Engineer: The target is SdhE, an FAD assembly factor from Thiotrichaceae. Its site is a patch of helices and adjoining loops, and the binder is a nanobody, numbered sequentially along its chain.

Target: MTEQQQAERLVRLRWACRRTLQALDRPLGNFLRDCFQSLDMGEQFAFERLLKSKDQEILDWLIGNRQPRDTGMCAIIEKVRQHHDNTAGE

Starting nanobody: EVQLLESGGGEVQPGGSLRLSCAASGFTVSDYLMSWYRQAPGKQREWVSHINSNGDISYAESVKGRFTISRDNAKNTLYLQMSSLRAEDTAVYYCARLRTGKRGFEMVWGQGTLVTVKP

Backbone model:
């Protein structure tokens, strides 16, 4: 992936992190900003799949009310949750 | 101390109506994302509706057009007006508050109120 292609991908992902459900903006946006580029390719794809889900589904996963069936999504949800907890609870 | 107290549950005929109330104490309901969830016997708890601090409202597809969420800031109370009730709406209904930001994700749950739609 070229430098230009990666920049365009990050712009699209930033837009995808902006949600109607306000509670999701910071957890998703901060994870994209701080963690996404350090993920391996499988993890990055899992995060992109996560962003295609409905807002209330994502929230339910983050609060632990439900779990995704996809193992990769479970792992990425836990990373998003942990990052949010670490940056929110200092 | 943060507390949520649901009321208004009961038995109703199909097609009937009920209004659920959630009296909140220890915080201001208009400052938070407030939600209704429900749990039918033997099923996972499912989201029904929410209203966020700026007043934006959303509903689960299964209840859209039949249920209306609202809040009364003077009474610090969340409501769920339910109409055109069906047997599948039978569940314990929970009020919930989501706190995000400084402390991560924190849900506060009420004790629930039972709604039974008789066949």
């Amino acid at each position: 992936m070229t430098e230009q292609q990666q920049a365009e991908r990050l712009v699209r992902l930033r837009w995808a992190c902006r949600r109607t459900l306000q509670a999701l903006d910071r957890p998703l946006g901060n994870f994209l900003r701080d963690c996404f580029q350090s993920l391996d390719m499988g993890e990055q794809f899992a995060f992109e799949r996560l962003l295609k889900s409905k807002d209330q589904e994502i929230l339910d996963w983050l609060i632990g009310n439900r779990q995704p069936r996809d193992t990769g999504m479970c792992a990425i949800i836990e990373k998003v949750r942990q990052h949010h907890d670490n940056t929110a609870g200092e | 101390e943060v507390q949520l107290l649901e009321s208004g549950g009961g038995e109703v005929q199909p097609g009937g109506s009920l209004r659920l109330s959630c009296a909140a104490s220890g915080f201001t309901v208009s400052d938070y994302l407030m939600s209704w969830y429900r749990q039918a016997p033997g099923k996972q708890r499912e989201w029904v509706s929410h209203i966020n601090s700026n007043g934006d409202i959303s509903y689960a597809e299964s209840v859209k057009g039949r249920f209306t969420i609202s809040r009364d800031n003077a009474k610090n109370t969340l409501y769920l007006q339910m109409s055109s009730l069906r047997a599948e709406d039978t569940a314990v209904y929970y009020c919930a508050r989501l706190r995000t930001g400084k402390r991560g994700f924190e849900m506060v749950w009420g004790q629930g109120t039972l709604v039974t739609v008789k066949p």

How do they meet?

Analyst: Every structure and outcome here is predicted by computer, not measured. The binder's Leu33 in CDR1 and His50 in CDR2 rest against target Leu21. In CDR3, Phe105 nestles among target Pro27, Leu59, Leu62, Ile63 and His84, while binder Leu98 and Met107 meet target Leu59 and Ile63, respectively. From the framework, Tyr37 hydrogen-bonds to target Gln56 and Asp60, Arg45 bonds to target Asn65 and Arg66, and Trp47 lies against target Gln56.

Engineer: What happens with N52R in CDR2 and G104M in CDR3?

Analyst: This candidate ranks far lower than the start. Binder Asn52 only grazes target Thr20 and Gln22, and Gly104 skims target His84, Asp85 and Ala88. With the larger side chains, no reliable pose emerges. Crowding or lost glycine flexibility could be responsible, but neither change is isolated.

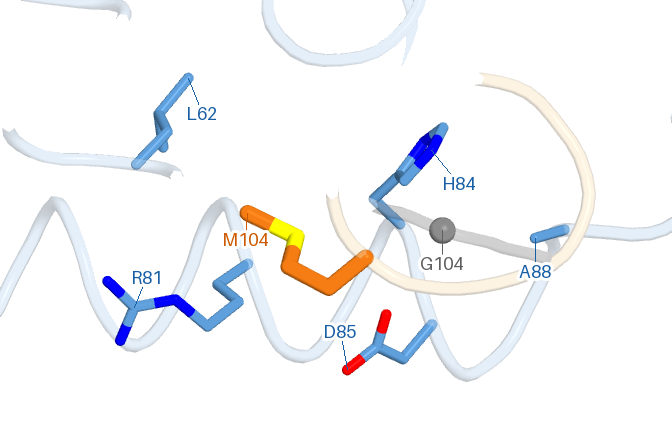
G104M near target His84, Asp85 and Ala88, with the old side chain gray, the new one orange and target residues blue. Each close-up shows one of several predicted models, with close polar atoms joined by dashes; the text counts only contacts that most of the models share.

Engineer: And R103G with F105R, both in CDR3?

Analyst: The calculation strongly disfavors them, so the start remains the current lead. Arg103 has only a glancing contact with target Ala88, whereas Phe105 occupies a largely nonpolar patch. Putting a charge there is plausibly costly, though the candidate cannot be placed with confidence and either change may contribute.

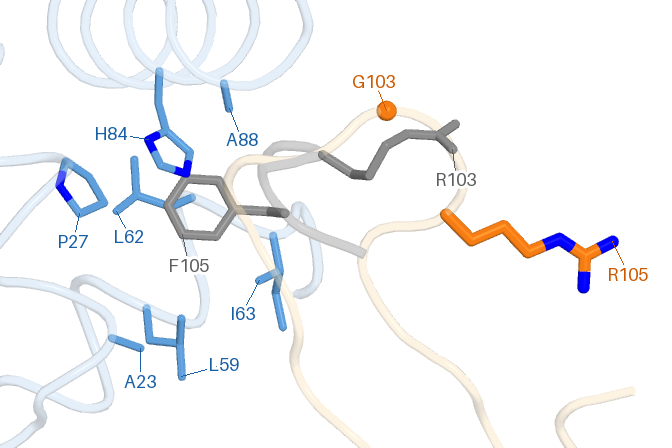
F105R and R103G laid onto the earlier pose, near target Pro27, Leu62, Ile63 and Ala88.

Engineer: What about H50N in CDR2 with K102R in CDR3?

Analyst: The pair is predicted to improve binding, and both changes enter the current lead. Where His50 leans on target Leu21, the smaller Asn50 hydrogen-bonds to target Gln56. Position 102 stays peripheral, moving from target Ala88 and Gly89 toward Asp85. The new bond is the likelier explanation, though the changes are not separated.

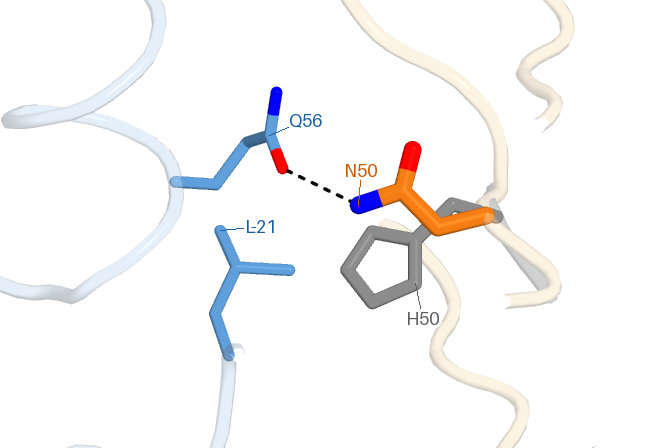
H50N beside target Leu21 and Gln56.

Engineer: How does F105L fare alone?

Analyst: It ranks about level with the current lead and is not kept. Leucine holds on to target Pro27 and Leu62 but gives up the ring's packing against target Ile63 and His84. Framework Gln44 also loses target Arg66. A smaller hydrophobic side chain apparently suffices.

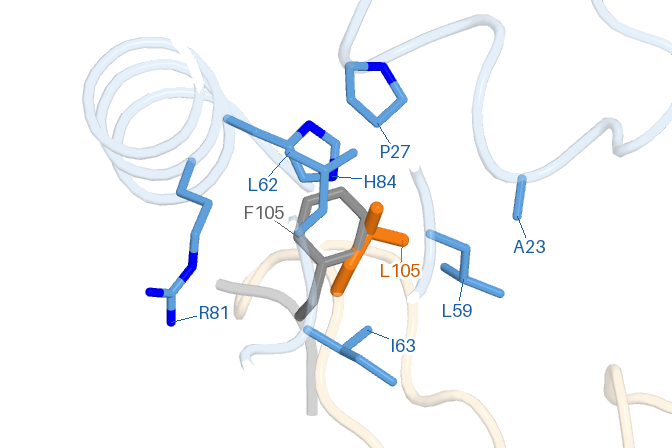
F105L among target Pro27, Leu62, Ile63 and His84.

Engineer: And F105L together with N52K?

Analyst: That candidate underperforms in silico. Unlike Asn52, which has no steady contact here, Lys52 hydrogen-bonds to the backbone of target Thr20, while position 105 keeps its packing only with target Leu62. Since F105L alone is neutral, lysine or the combination seems responsible, despite the added bond.

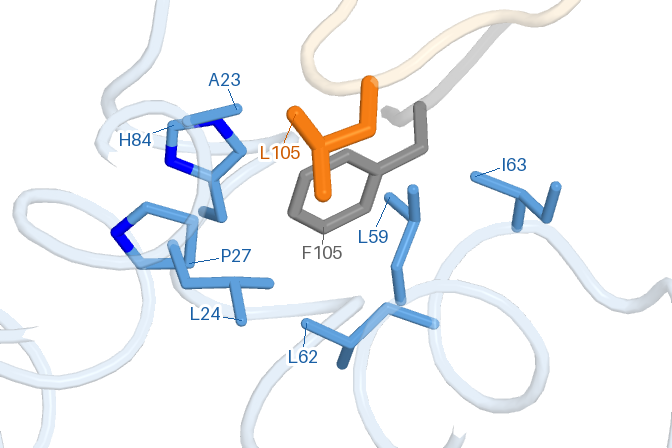
F105L with target Pro27, Leu59, Leu62 and Ile63.

Engineer: What comes of L33A in CDR1 with F105M?

Analyst: They are predicted to impair binding severely, and no trustworthy pose remains. The changes disturb two nonpolar contacts at once: Leu33 on target Leu21, and Phe105 in the patch around target Leu62. Alanine may be too short to reach its partner, but this pair cannot assign blame.

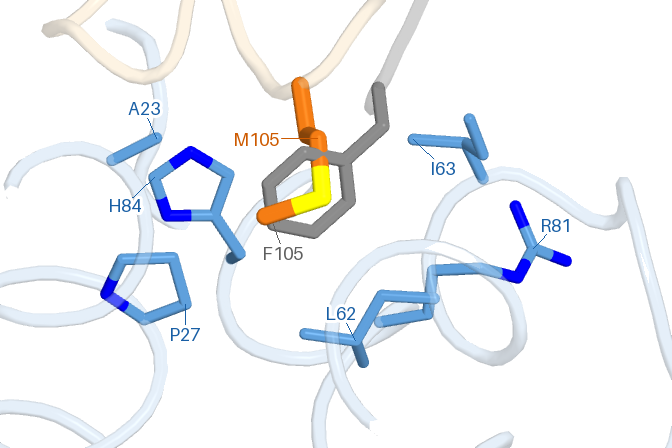
F105M near target Pro27, Leu62, Ile63 and His84.

Engineer: What does F105V do?

Analyst: The ranking is essentially unchanged, so the current lead stands. Valine retains target Pro27 and Leu62, without the ring's packing on Ile63 and His84. The pose shifts, and binder Asn54 gains a hydrogen bond to target Gln22, which may offset the loss.

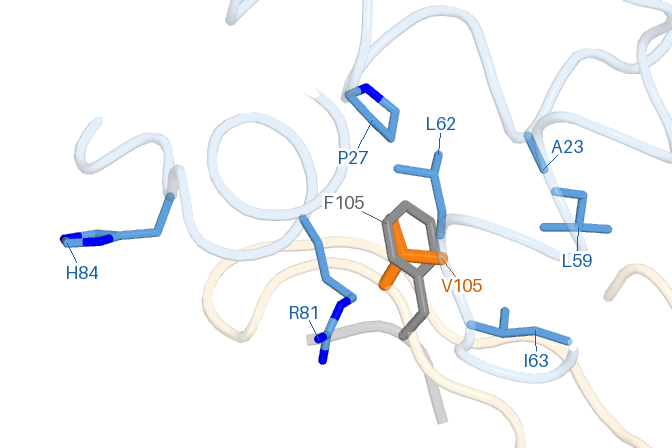
F105V among target Pro27, Leu62, Ile63 and His84.

Engineer: And F105T?

Analyst: It ranks lower. Threonine merely brushes target Leu62, Ile63, His84 and Asp85, although binder Asn54 again bonds to target Gln22. Threonine resembles valine in shape but has a hydroxyl in place of a methyl, suggesting that this patch cares more about nonpolar character than size.

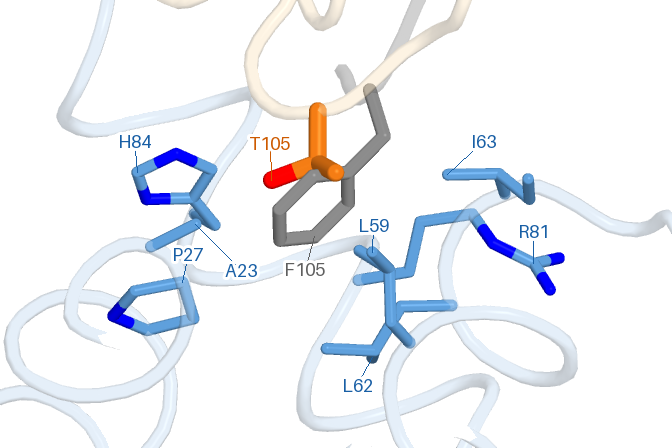
F105T beside target Pro27, Leu62, Ile63 and His84.

Engineer: How about S53P in CDR2 with E106S in CDR3?

Analyst: This candidate is favored by the calculation and becomes the current lead. Position 53 has no steady target contact before or after, and Ser106 just grazes target Ile63, where Glu106 makes no lasting contact. The contacts don't explain the gain. Proline might stiffen its loop, or removing a charge near nonpolar surface might help.

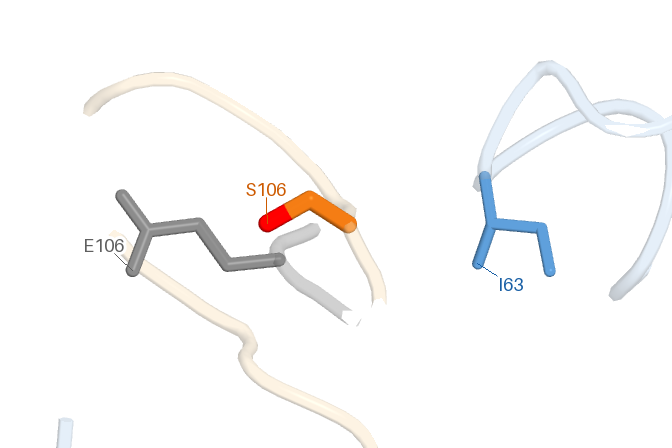
E106S beside target Ile63.

Engineer: What about L33T with R97Y in CDR3?

Analyst: The pair is disfavored. Leu33's packing on target Leu21 dwindles to faint contacts between Thr33 and target Leu21 and Ala23. Arg97 forms a salt bridge with target Glu90, whereas the uncharged Tyr97 finds no steady partner. Either loss could account for the decline.

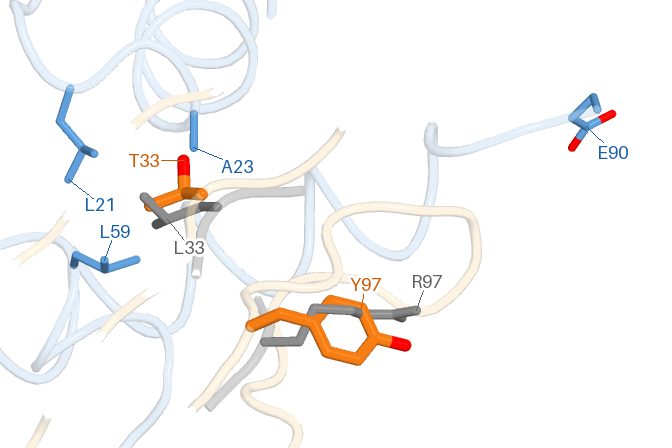
L33T and R97Y with target Leu21, Ala23, Leu59 and Glu90.

Engineer: And R102T with F105M?

Analyst: They perform about the same as the current lead and are not adopted. Position 102 trades a light touch on target Asp85 for others on target His84 and Asn86. Met105 keeps target Pro27, Leu62 and His84 but not Ile63, and binder Leu98 loses target Leu59. Methionine's acceptability here casts suspicion on L33A in the earlier pair, though the backgrounds differ.

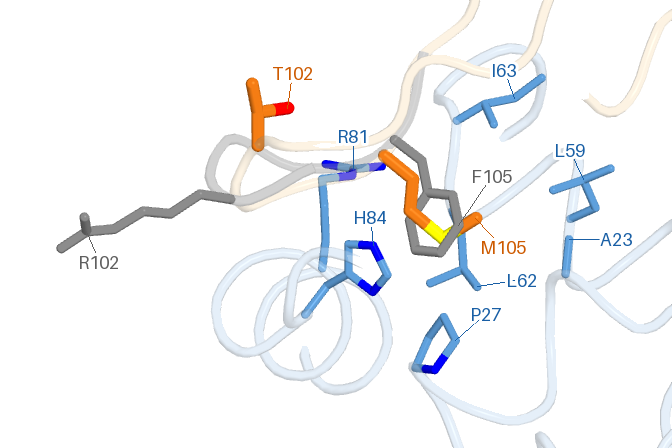
F105M and R102T with target Pro27, Leu62, Ile63 and His84.

Engineer: What happens with N52Q?

Analyst: It outperforms the current lead in silico and is carried forward. Asn52 hardly reaches target Thr20 and Leu21. Gln52, one methylene longer, hydrogen-bonds to the backbone of target Thr20 and Gln22 and lies against Leu21 between them. A neutral amide of this length seems to fit the loop, whereas the longer, charged arginine and lysine appear only in lower-ranking pairs.

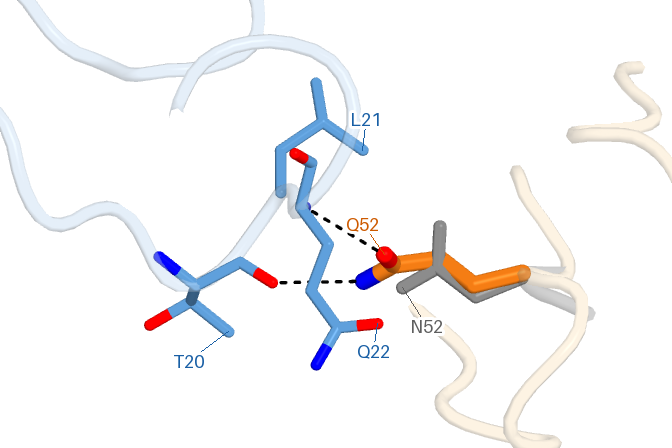
N52Q beside target Thr20, Leu21 and Gln22.

Engineer: How does R102Y fare?

Analyst: The calculation has no clear preference, so arginine stays. Both side chains only skim target Asp85 and Ala88, suggesting that the positive charge contributes little despite the nearby acid.

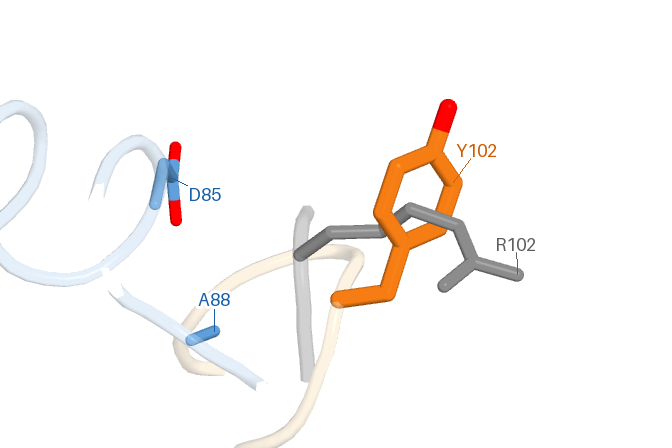
R102Y near target Asp85 and Ala88.

Engineer: And R102F?

Analyst: It also ranks about level. Phenylalanine makes the same marginal contacts with target Asp85 and Ala88 as arginine. With or without a hydroxyl, a ring seems to find little to grip at this edge.

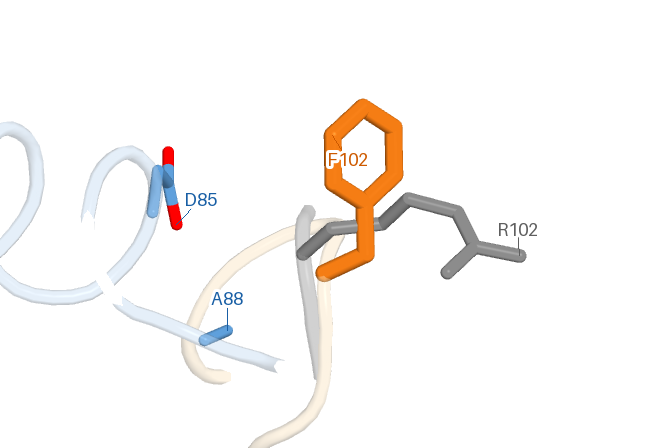
R102F near target Asp85 and Ala88.

Engineer: What about G101Y in CDR3?

Analyst: Predicted binding is much the same, and the change is not kept. Gly101 lightly touches target His84 and Ala88, while Tyr101 settles against target Ala88 and Gly89. Those lie near the end of the target chain, where mobility may make extra packing worth little.

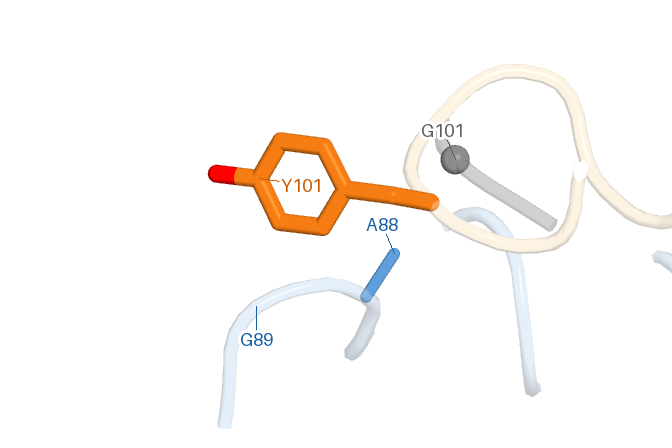
G101Y beside target Ala88 and Gly89.

Engineer: What does F105L do now that the current lead carries Gln52?

Analyst: Again it ranks about the same, so phenylalanine remains. Leucine keeps target Pro27, Leu62 and His84, but loses the packing on target Ile63 and a backbone hydrogen bond to target Arg81. Binder Asn54's bond to target Gln22 also disappears. The contacts don't explain why these losses cost so little.

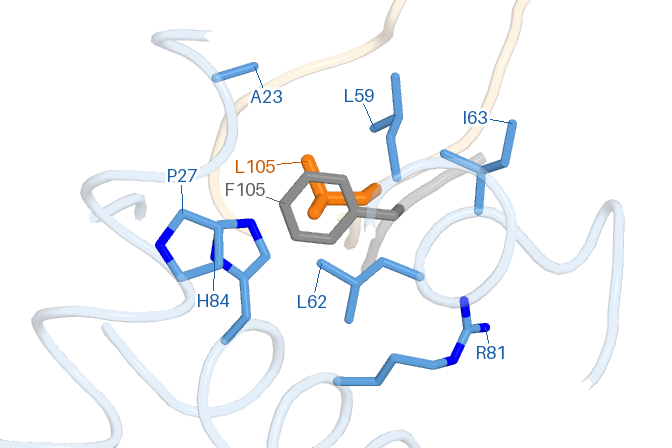
F105L among target Pro27, Leu62, Ile63, Arg81 and His84.

Engineer: And Q52S with R102K?

Analyst: This candidate is predicted to impair binding. Ser52 lacks glutamine's bonds to the target backbone and scarcely reaches target Leu21. Lys102 exchanges arginine's faint contacts for packing on target Asn86, and binder Tyr37 gains contact with target Asn65. Given how tolerant position 102 appears, serine's short reach is the likelier cause.

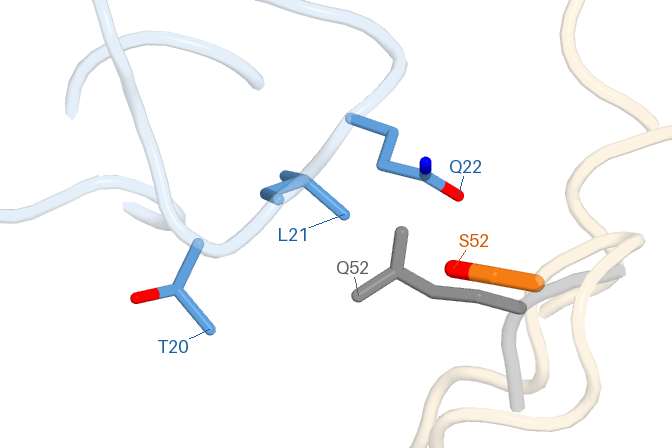
Q52S beside target Thr20, Leu21 and Gln22.

Engineer: Which design is best overall?

Analyst: The one carrying H50N, N52Q, S53P, K102R and E106S. It ranks far higher than the start, and its interface is confidently predicted.

Final nanobody: EVQLLESGGGEVQPGGSLRLSCAASGFTVSDYLMSWYRQAPGKQREWVSNIQPNGDISYAESVKGRFTISRDNAKNTLYLQMSSLRAEDTAVYYCARLRTGRRGFSMVWGQGTLVTVKP

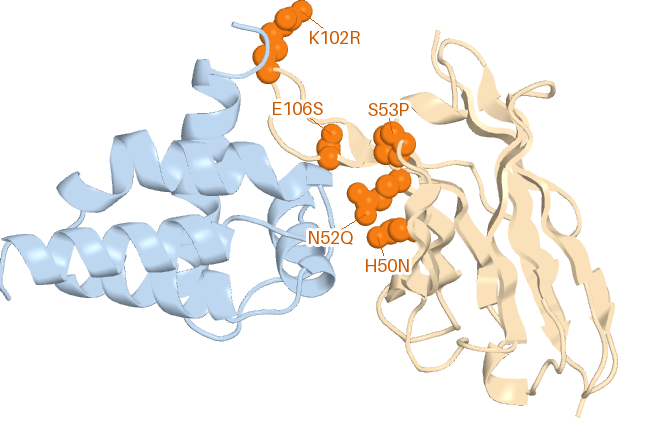
The final complex, with the target pale blue, the binder pale orange and side chains that differ from the start as orange spheres.

Engineer: So what does this target want from a binder?

Analyst: The predictions favor nonpolar anchors surrounded by well-placed hydrogen bonds. Binder position 105 needs a hydrophobic side chain for target Pro27, Leu62, Ile63 and His84. Phenylalanine serves, with leucine, valine and apparently methionine about equal. Binder Leu98 and Met107 cover target Leu59 and Ile63, and binder Leu33 covers target Leu21.

Among polar contacts, the clearest preference is glutamine at binder position 52, reaching the backbone of target Thr20 and Gln22. Binder Asn50 and Tyr37 bond to target Gln56, Asn54 to target Gln22, and the backbone of Arg45 to target Asn65 and Arg66. Binder positions 101 and 102 tolerate substitution.

The calculations argue against a polar residue at 105. Less certainly, because the changes come in pairs, they discourage a charge there, shrinking Leu33, short or positively charged residues at 52, replacing Arg97, and adding bulk at Gly104.